# A nanobody against a DUF4326 domain-containing protein from Bosea

Target, the DUF4326 domain-containing protein: MSAPIRLQLSRRKGFDLQAVSQATNGLDAINVARPSILGNPFIVGTHGTRAECVRLFLAICDGLVPLTLGDGVFEAARAYPYVVEAQTRRLKGKNLACWCTRPKPGEADLCHAAVLLGWVNNDDVETRRAALLPICEAVR

Starting nanobody, numbered sequentially along the chain: QVQLQESGGGLVQAGGSLRLSCAVSGITFSIYYFYWYRQAPGKQRELVAIILSPNTTKYADSAKGRFTISRDNTKNTVYLQMDNLKPEDTAVYYCNAYLFRESYWGQGTQVTVSS

Folding the sequences together gives this model.
């Protein structure tokens, strides 16, 4: 059984996400880039650096901002932990695609899709933490 | 042996300022998210401030404009600067570290604001 991975979307003519996903590791893929409901609401340049936007995405996935304190983009994103929970069954075991460039070997994937991969494929808190720790370290 | 140790509390007159510190050891400080809570006698513990990243903080309405949360990753310390203090700010203030359902609390520091 192949482990789910993060795929990069392309605008090249003829690009077929499902075909690329199947050829890569035999799994189906789901596009989680904006404007999908699973897209990262934090926009690089607007809300911070790429690392900052991923750190904030980790925080909203973990439900760290109480609904009463959310404002601006945090208010719009307040449903994300519930959406992620509701989508876990659909996303689990699938490759996840976004526009972000793939990281170099040995580097953390600074992409919300990589956060979602670690989140939905690890039901236990300890394994989830272990899977996401490299990203947490990279965006600290 | 995770330790969060608050300091900087005390007695201050209304309108005054205090700076609380929370020294942290036993965890990788930089990857954790930090909160300040407070609890007045007979009341529920309430959230005061959150620091989600070096550039992203959130505040309860009662603290907004008067309190500033910050962190220093080189000193493994979280701060709460409290200005224009009021008697209703009297409480024990707690530092809290959180990551993926792992939560650690300090023992608190008393802040008392006299009129």
């Amino acid at each position: 059984m192949s482990a789910p991975i993060r795929l990069q979307l392309s605008r090249r003519k003829g690009f077929d996400l499902q075909a690329v996903s199947q050829a890569t590791n035999g799994l189906d893929a789901i596009n989680v880039a904006r404007p999908s409901i699973l897209g990262n609401p934090f926009i690089v340049g607007t809300h911070g650096t790429r690392a900052e936007c991923v750190r904030l995405f980790l925080a909203i996935c973990d439900g760290l901002v109480p609904l009463t304190l959310g404002d601006g983009v945090f208010e719009a994103a307040r449903a994300y932990p519930y959406v992620v929970e509701a989508q876990t069954r659909r996303l689990k075991g699938k490759n996840l695609a976004c526009w972000c460039t793939r990281p170099k070997p040995g580097e953390a994937d600074l992409c919300h899709a990589a956060v979602l991969l670690g989140w939905v494929n690890n039901d236990d808190v300890e394994t989830r933490r272990a899977a996401l720790l490299p990203i947490c370290e990279a965006v600290r | 042996q995770v330790q969060l140790q608050e300091s900087g509390g005390g007695l201050v007159q209304a309108g005054g300022s205090l700076r609380l510190s929370c020294a942290v050891s036993g965890i990788t400080f930089s990857i954790y998210y930090f909160y300040w809570y407070r609890q007045a006698p007979g009341k529920q513990r309430e959230l005061v401030a959150i620091i989600l990243s070096p550039n992203t903080t959130k505040y309860a309405d009662s603290a907004k404009g008067r309190f500033t949360i910050s962190r220093d990753n080189t000193k493994n310390t979280v701060y709460l600067q409290m200005d224009n203090l009021k008697p209703e700010d009297t409480a024990v203030y707690y530092c809290n570290a959180y990551l993926f359902r792992e939560s650690y609390w300090g023992q608190g520091t008393q802040v008392t604001v006299s009129s």

All structures and outcomes described here were predicted by a model, and none was measured.

## 1. Position 52

The first change was L to W at position 52, in CDR2, where leucine lay against target L56, V65 and F74 and shared a backbone hydrogen bond with target R55. The modelled interface deteriorated relative to the starting design, which remained the template. Tryptophan kept the other contacts but lost V65, and binder S30 lost its own bond to R55. The indole was probably too bulky for this hydrophobic site.

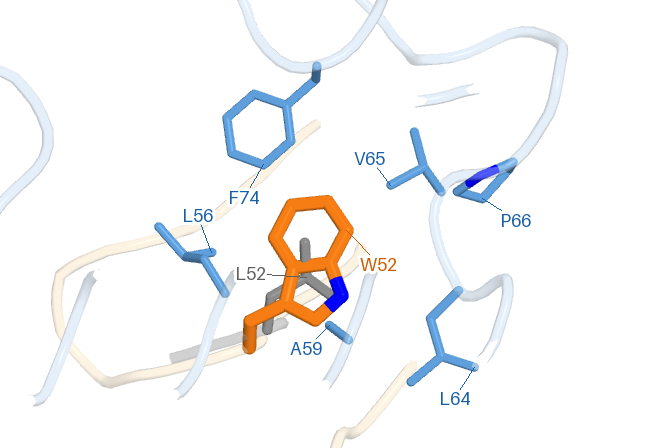
L to W at position 52 near target L56, V65 and F74, with the old side chain gray, the new one orange and target residues blue. Each close-up shows one of several predicted models, with close polar atoms joined by dashes; some don't hold up in repeat predictions, and the text doesn't count them.

## 2. Positions 58 and 102

This variant combined K to Y at position 58, in CDR2, with E to A at position 102, in CDR3. The lysine had formed a salt bridge with target D71 and touched F74, while the glutamate had paired with target R129. By the model, binding became far less likely, and no reliable pose emerged. Removing both charge pairs was a plausible cause, though their separate costs were unresolved.

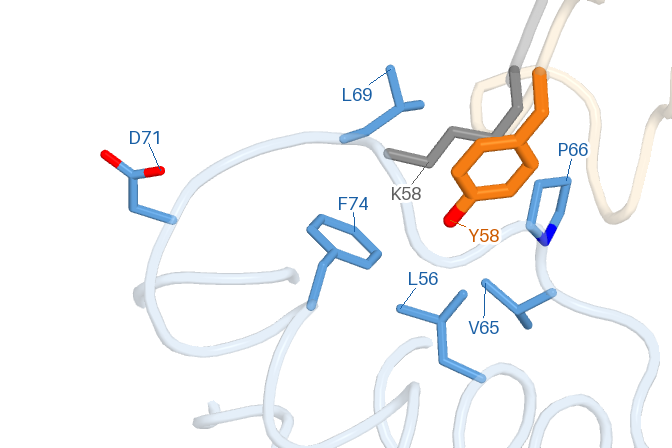
K to Y at position 58, with target D71 and F74.

## 3. Positions 30 and 33

CDR1 received S to E at position 30 and Y to I at position 33. Both original residues hydrogen-bonded with target R55; the serine also touched target R140, and the tyrosine lay across target R55, A59 and L64. The variant was much less likely to bind, by the model, which could not place it with confidence. Isoleucine lacks tyrosine's reach and hydroxyl, but the glutamate may also have contributed.

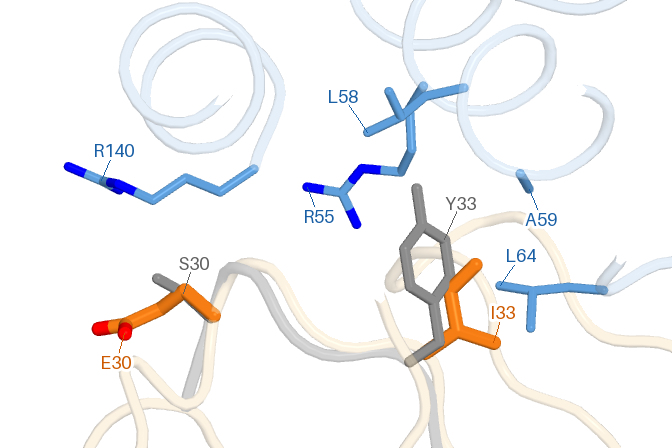
S to E at position 30 and Y to I at position 33, with target R55, A59, L64 and R140.

## 4. Positions 33 and 99

Y to W at position 33 was paired with L to F at position 99, in CDR3. The tyrosine had bonded to the backbone of target R55, whereas the leucine only grazed target D62 and R129. The modelled interface deteriorated sharply, leaving no dependable arrangement to inspect. Crowding by either larger ring, or loss of the tyrosine hydroxyl, could have been responsible.

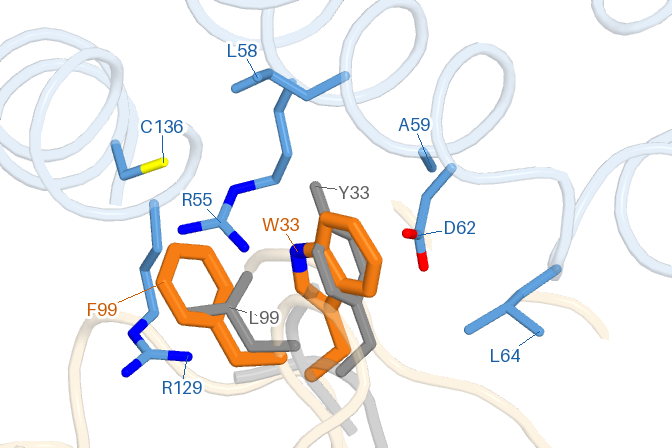
Y to W at position 33 and L to F at position 99, with target R55, D62, L64 and R129.

## 5. Position 50

The change I to W at position 50 replaced a CDR2 residue resting on P66 and L69 in a target loop. The model rated this variant less likely to bind. Tryptophan kept P66 and exchanged L69 for V65 and F74, while binder S30, Y32 and Y33 all lost their hydrogen bonds to target R55. Accommodating the ring apparently displaced CDR1.

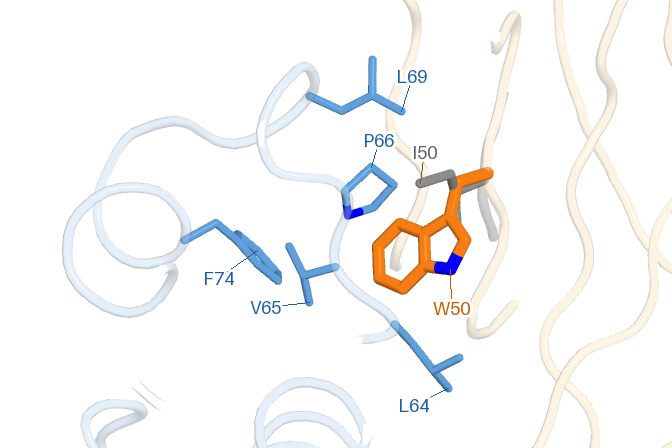
I to W at position 50, with target V65, P66, L69 and F74.

## 6. Position 100

Next came F to Y at position 100, in CDR3. Phenylalanine sat among target L58, W119, R129, L132 and C136, with a backbone hydrogen bond to target D62. The modelled interface deteriorated. Tyrosine retained that bond, R129 and L132 but lost the rest, suggesting that the largely hydrophobic pocket had little room for a polar hydroxyl.

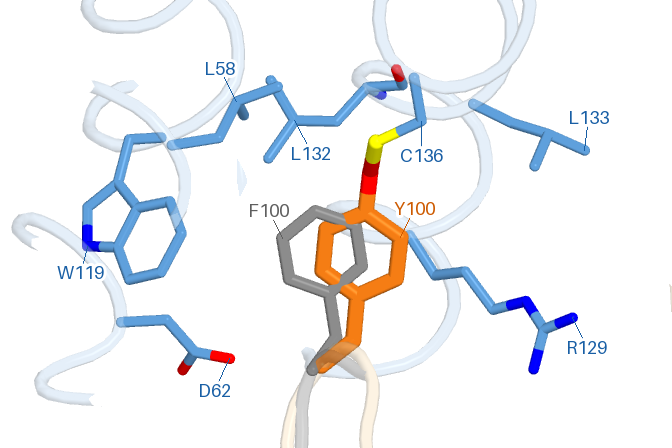
F to Y at position 100, with target L58, W119, R129, L132 and C136.

## 7. Position 98

Y to L at position 98 replaced a CDR3 ring that touched target L64. The variant was more likely to bind, by the model, and became the template. Leucine kept the L64 contact, so the ring appeared dispensable. Binder E102 also ceased to lie near the like-charged target E126, which may have helped.

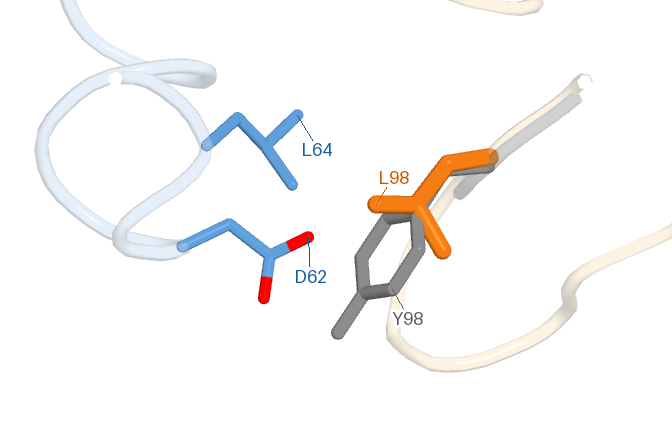
Y to L at position 98, with target D62 and L64.

## 8. Positions 28 and 98

This variant carried T to D at position 28, in CDR1, and L to R at position 98. The threonine had no consistent target partner, and the leucine touched target L64. The modelled interface improved, and both changes entered the template. Arginine still met L64, presumably through its aliphatic stem, while the aspartate lay near the like-charged target E137. These contacts did not explain the gain, and neither change could be credited alone.

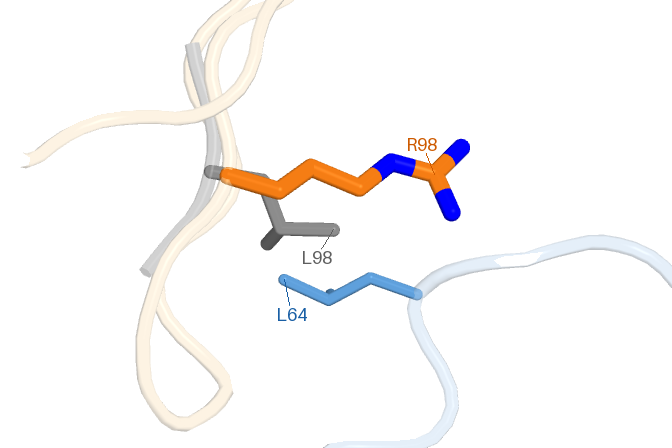
L to R at position 98, beside target L64.

## 9. Positions 33 and 59

Y to V at position 33 accompanied Y to L at position 59, in CDR2. The former tyrosine engaged target R55, A59 and L64; the latter only brushed target L69. Predicted binding became less likely. Valine reached L64 alone, binder Y32 lost its bond to R55, and binder R98 left L64. A new salt bridge from binder D28 to target R140 did not compensate. Since leucine at 59 remained peripheral, the shortened residue 33 was the likelier cause.

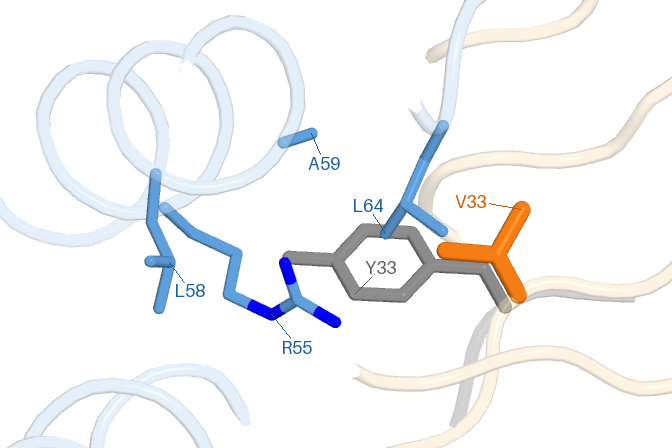
Y to V at position 33, with target R55, A59 and L64.

## 10. Position 56

T to K at position 56 altered a CDR2 residue lying against target L56 and F74. By the model, the variant was less likely to bind. Lysine kept both partners, but binder S30 lost its bond to target R55, and binder N55 lost its packing against target E52. A long, charged side chain may have fitted this hydrophobic patch only by disturbing its neighbours.

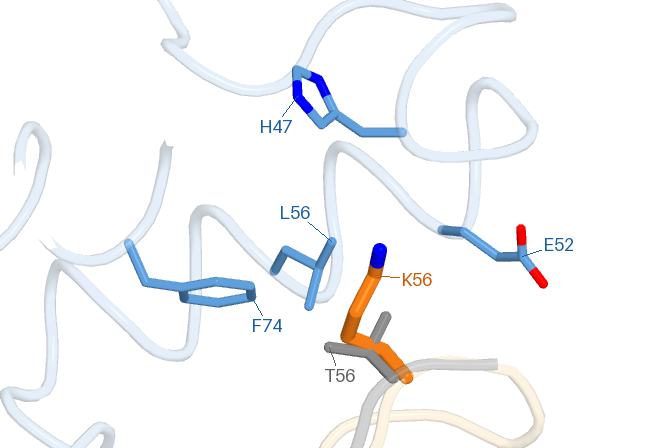
T to K at position 56, with target E52, L56 and F74.

## 11. Position 100

F to V at position 100 removed the ring lodged among target W119, R129, L132 and C136. The modelled interface deteriorated. Valine lost C136 and gained R128. Binder S30 gave up its bond to target R55, although binder D28 and S30 made new polar contacts with target R140, as did binder R101 with target D62. These apparently could not offset a less completely filled pocket.

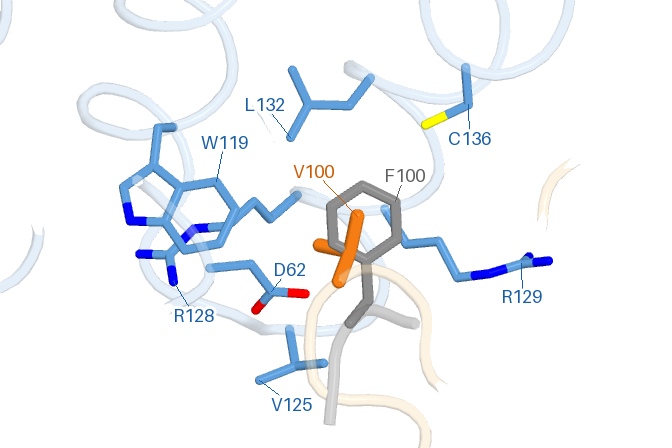
F to V at position 100, with target W119, R128, R129, L132 and C136.

## 12. Position 58

K to Y at position 58 was now made alone, replacing the lysine that paired with target D71 and touched F74. The model judged binding far less likely. Tyrosine still met F74, but the salt bridge vanished and binder T56 lost contact with F74. The charge pair therefore seemed important, and this change could have sufficed for the decline in variant 2.

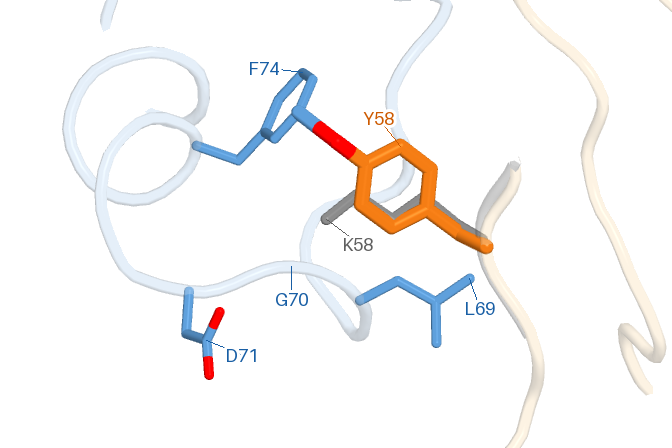
K to Y at position 58, with target L69, D71 and F74.

## 13. Positions 35 and 52

Y to W at position 35, in CDR1, was combined with L to I at position 52. The tyrosine had hydrogen-bonded to the backbone of target L64, and the leucine touched target L56, V65 and F74. This variant was less likely to bind, by the model. Tryptophan touched L64 without the bond, isoleucine missed V65, and binder S30 switched its hydrogen bond from target R55 to R140. Either change could have spoiled the fit.

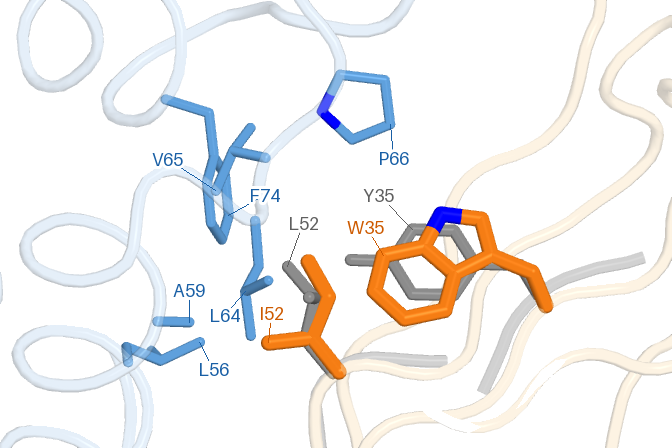
Y to W at position 35 and L to I at position 52, with target L56, L64, V65 and F74.

## 14. Positions 50 and 101

I to L at position 50 came with R to Y at position 101, in CDR3. The isoleucine rested on target P66 and L69; the arginine touched target V125, close to the like-charged R128. The modelled interface was about as good as before, and the template stayed. Leucine made only glancing contacts, while tyrosine spread across target V125, E126 and R129. A loss and a gain may have cancelled, or both may have been minor.

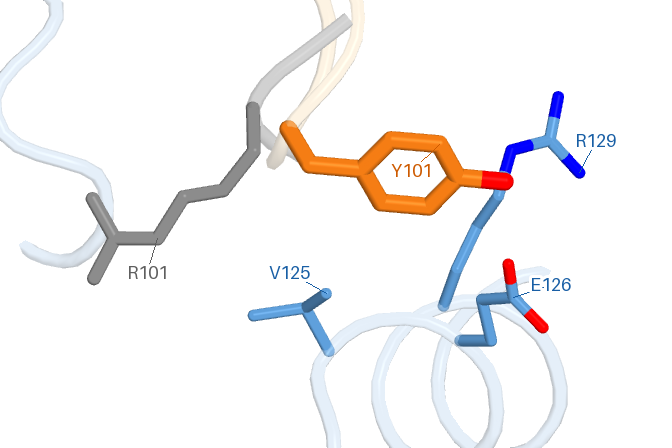
R to Y at position 101, with target V125, E126 and R129.

## 15. Positions 50 and 100

I to M at position 50 and F to K at position 100 altered the residues facing target P66 and L69 and the target's W119 pocket, respectively. Binding became much less likely, by the model, and the pose was uncertain. A positive charge in a hydrophobic pocket bordered by target R129 was the more obvious suspect, but methionine's effect was not isolated.

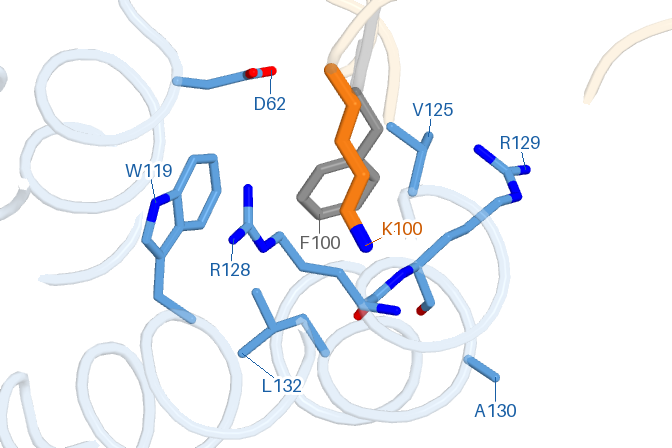
F to K at position 100, overlaid on the template's pose, with target W119, R128, R129 and L132.

## 16. Positions 50 and 56

This variant joined I to W at position 50 with T to N at position 56. The original residues covered target P66 and L69, and target L56 and F74, respectively. The modelled interface deteriorated. Tryptophan held only P66 and asparagine only L56, and binder S30 again lost its bond to target R55. Tryptophan had already been unfavorable alone, so asparagine's share remained unclear.

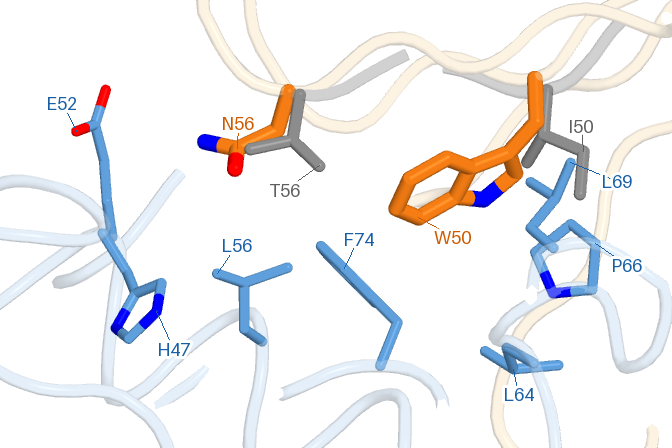
I to W at position 50 and T to N at position 56, with target L56, P66, L69 and F74.

## 17. Position 55

N to K at position 55 replaced a CDR2 residue that lay against target E52 and hydrogen-bonded to it. The variant was about as likely to bind, by the model, and was not adopted. Lysine only skimmed E52 and formed no salt bridge, suggesting that the original bond contributed little.

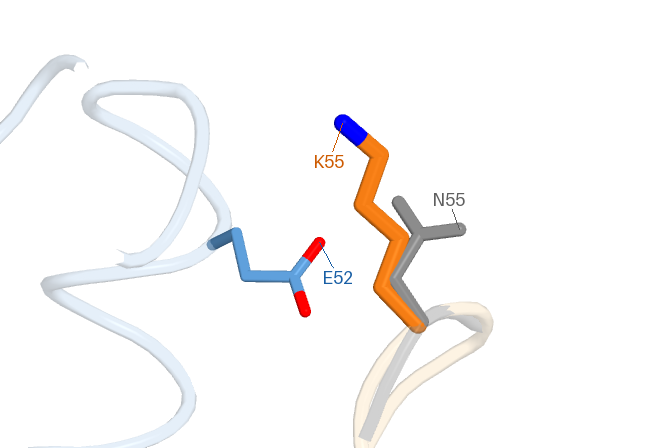
N to K at position 55, beside target E52.

## 18. Positions 30 and 101

S to D at position 30 was paired with R to K at position 101. The serine had touched target R140 and shared a backbone hydrogen bond with target R55, while the arginine touched target V125. The modelled interface was essentially unchanged in quality, and the template was kept. Aspartate preserved the serine's contacts and added a salt bridge to R140; lysine retained V125. Pairing with the target's terminal residue, which is probably mobile, may have been worth little.

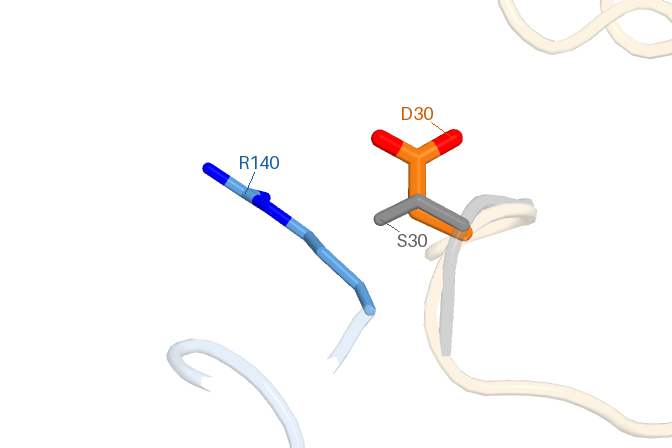
S to D at position 30, beside target R140.

## What the predictions favor

The best design was variant 8, which differed from the start by T to D at position 28 and Y to R at position 98. Its interface was confidently predicted, and it was far more likely to bind than the starting design, by the model.

Final sequence: QVQLQESGGGLVQAGGSLRLSCAVSGIDFSIYYFYWYRQAPGKQRELVAIILSPNTTKYADSAKGRFTISRDNTKNTVYLQMDNLKPEDTAVYYCNARLFRESYWGQGTQVTVSS

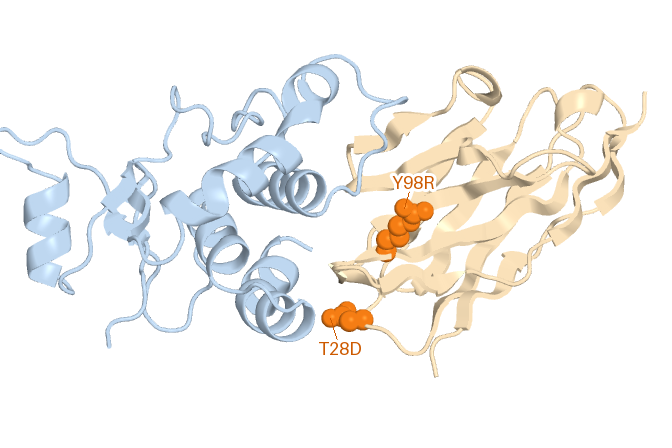
The final complex, with the target pale blue, the binder pale orange and the side chains that differ from the start as orange spheres.

The predictions favored a positive charge at binder position 58 to meet target D71, and phenylalanine at 100 to fill the pocket around target W119, L132 and C136. They also supported keeping binder Y33 and Y35, whose hydroxyls can bond to the target backbone at R55 and L64, although both were changed only alongside other residues. Compact side chains at binder I50, L52 and T56 suited the hydrophobic surface formed by target L56, V65, P66, L69 and F74.

Binder position 98 did better with leucine than with tyrosine, and better again with arginine when accompanied by D28. Binder positions 55 and 101 appeared tolerant. The changes to avoid were tryptophan at 50 or 52, lysine at 56, loss of the charge at 58, and a smaller or more polar residue at 100. Many of the less favorable variants also lost hydrogen bonds between CDR1 and target R55, and new contacts with target R140 did not make up for them in the model.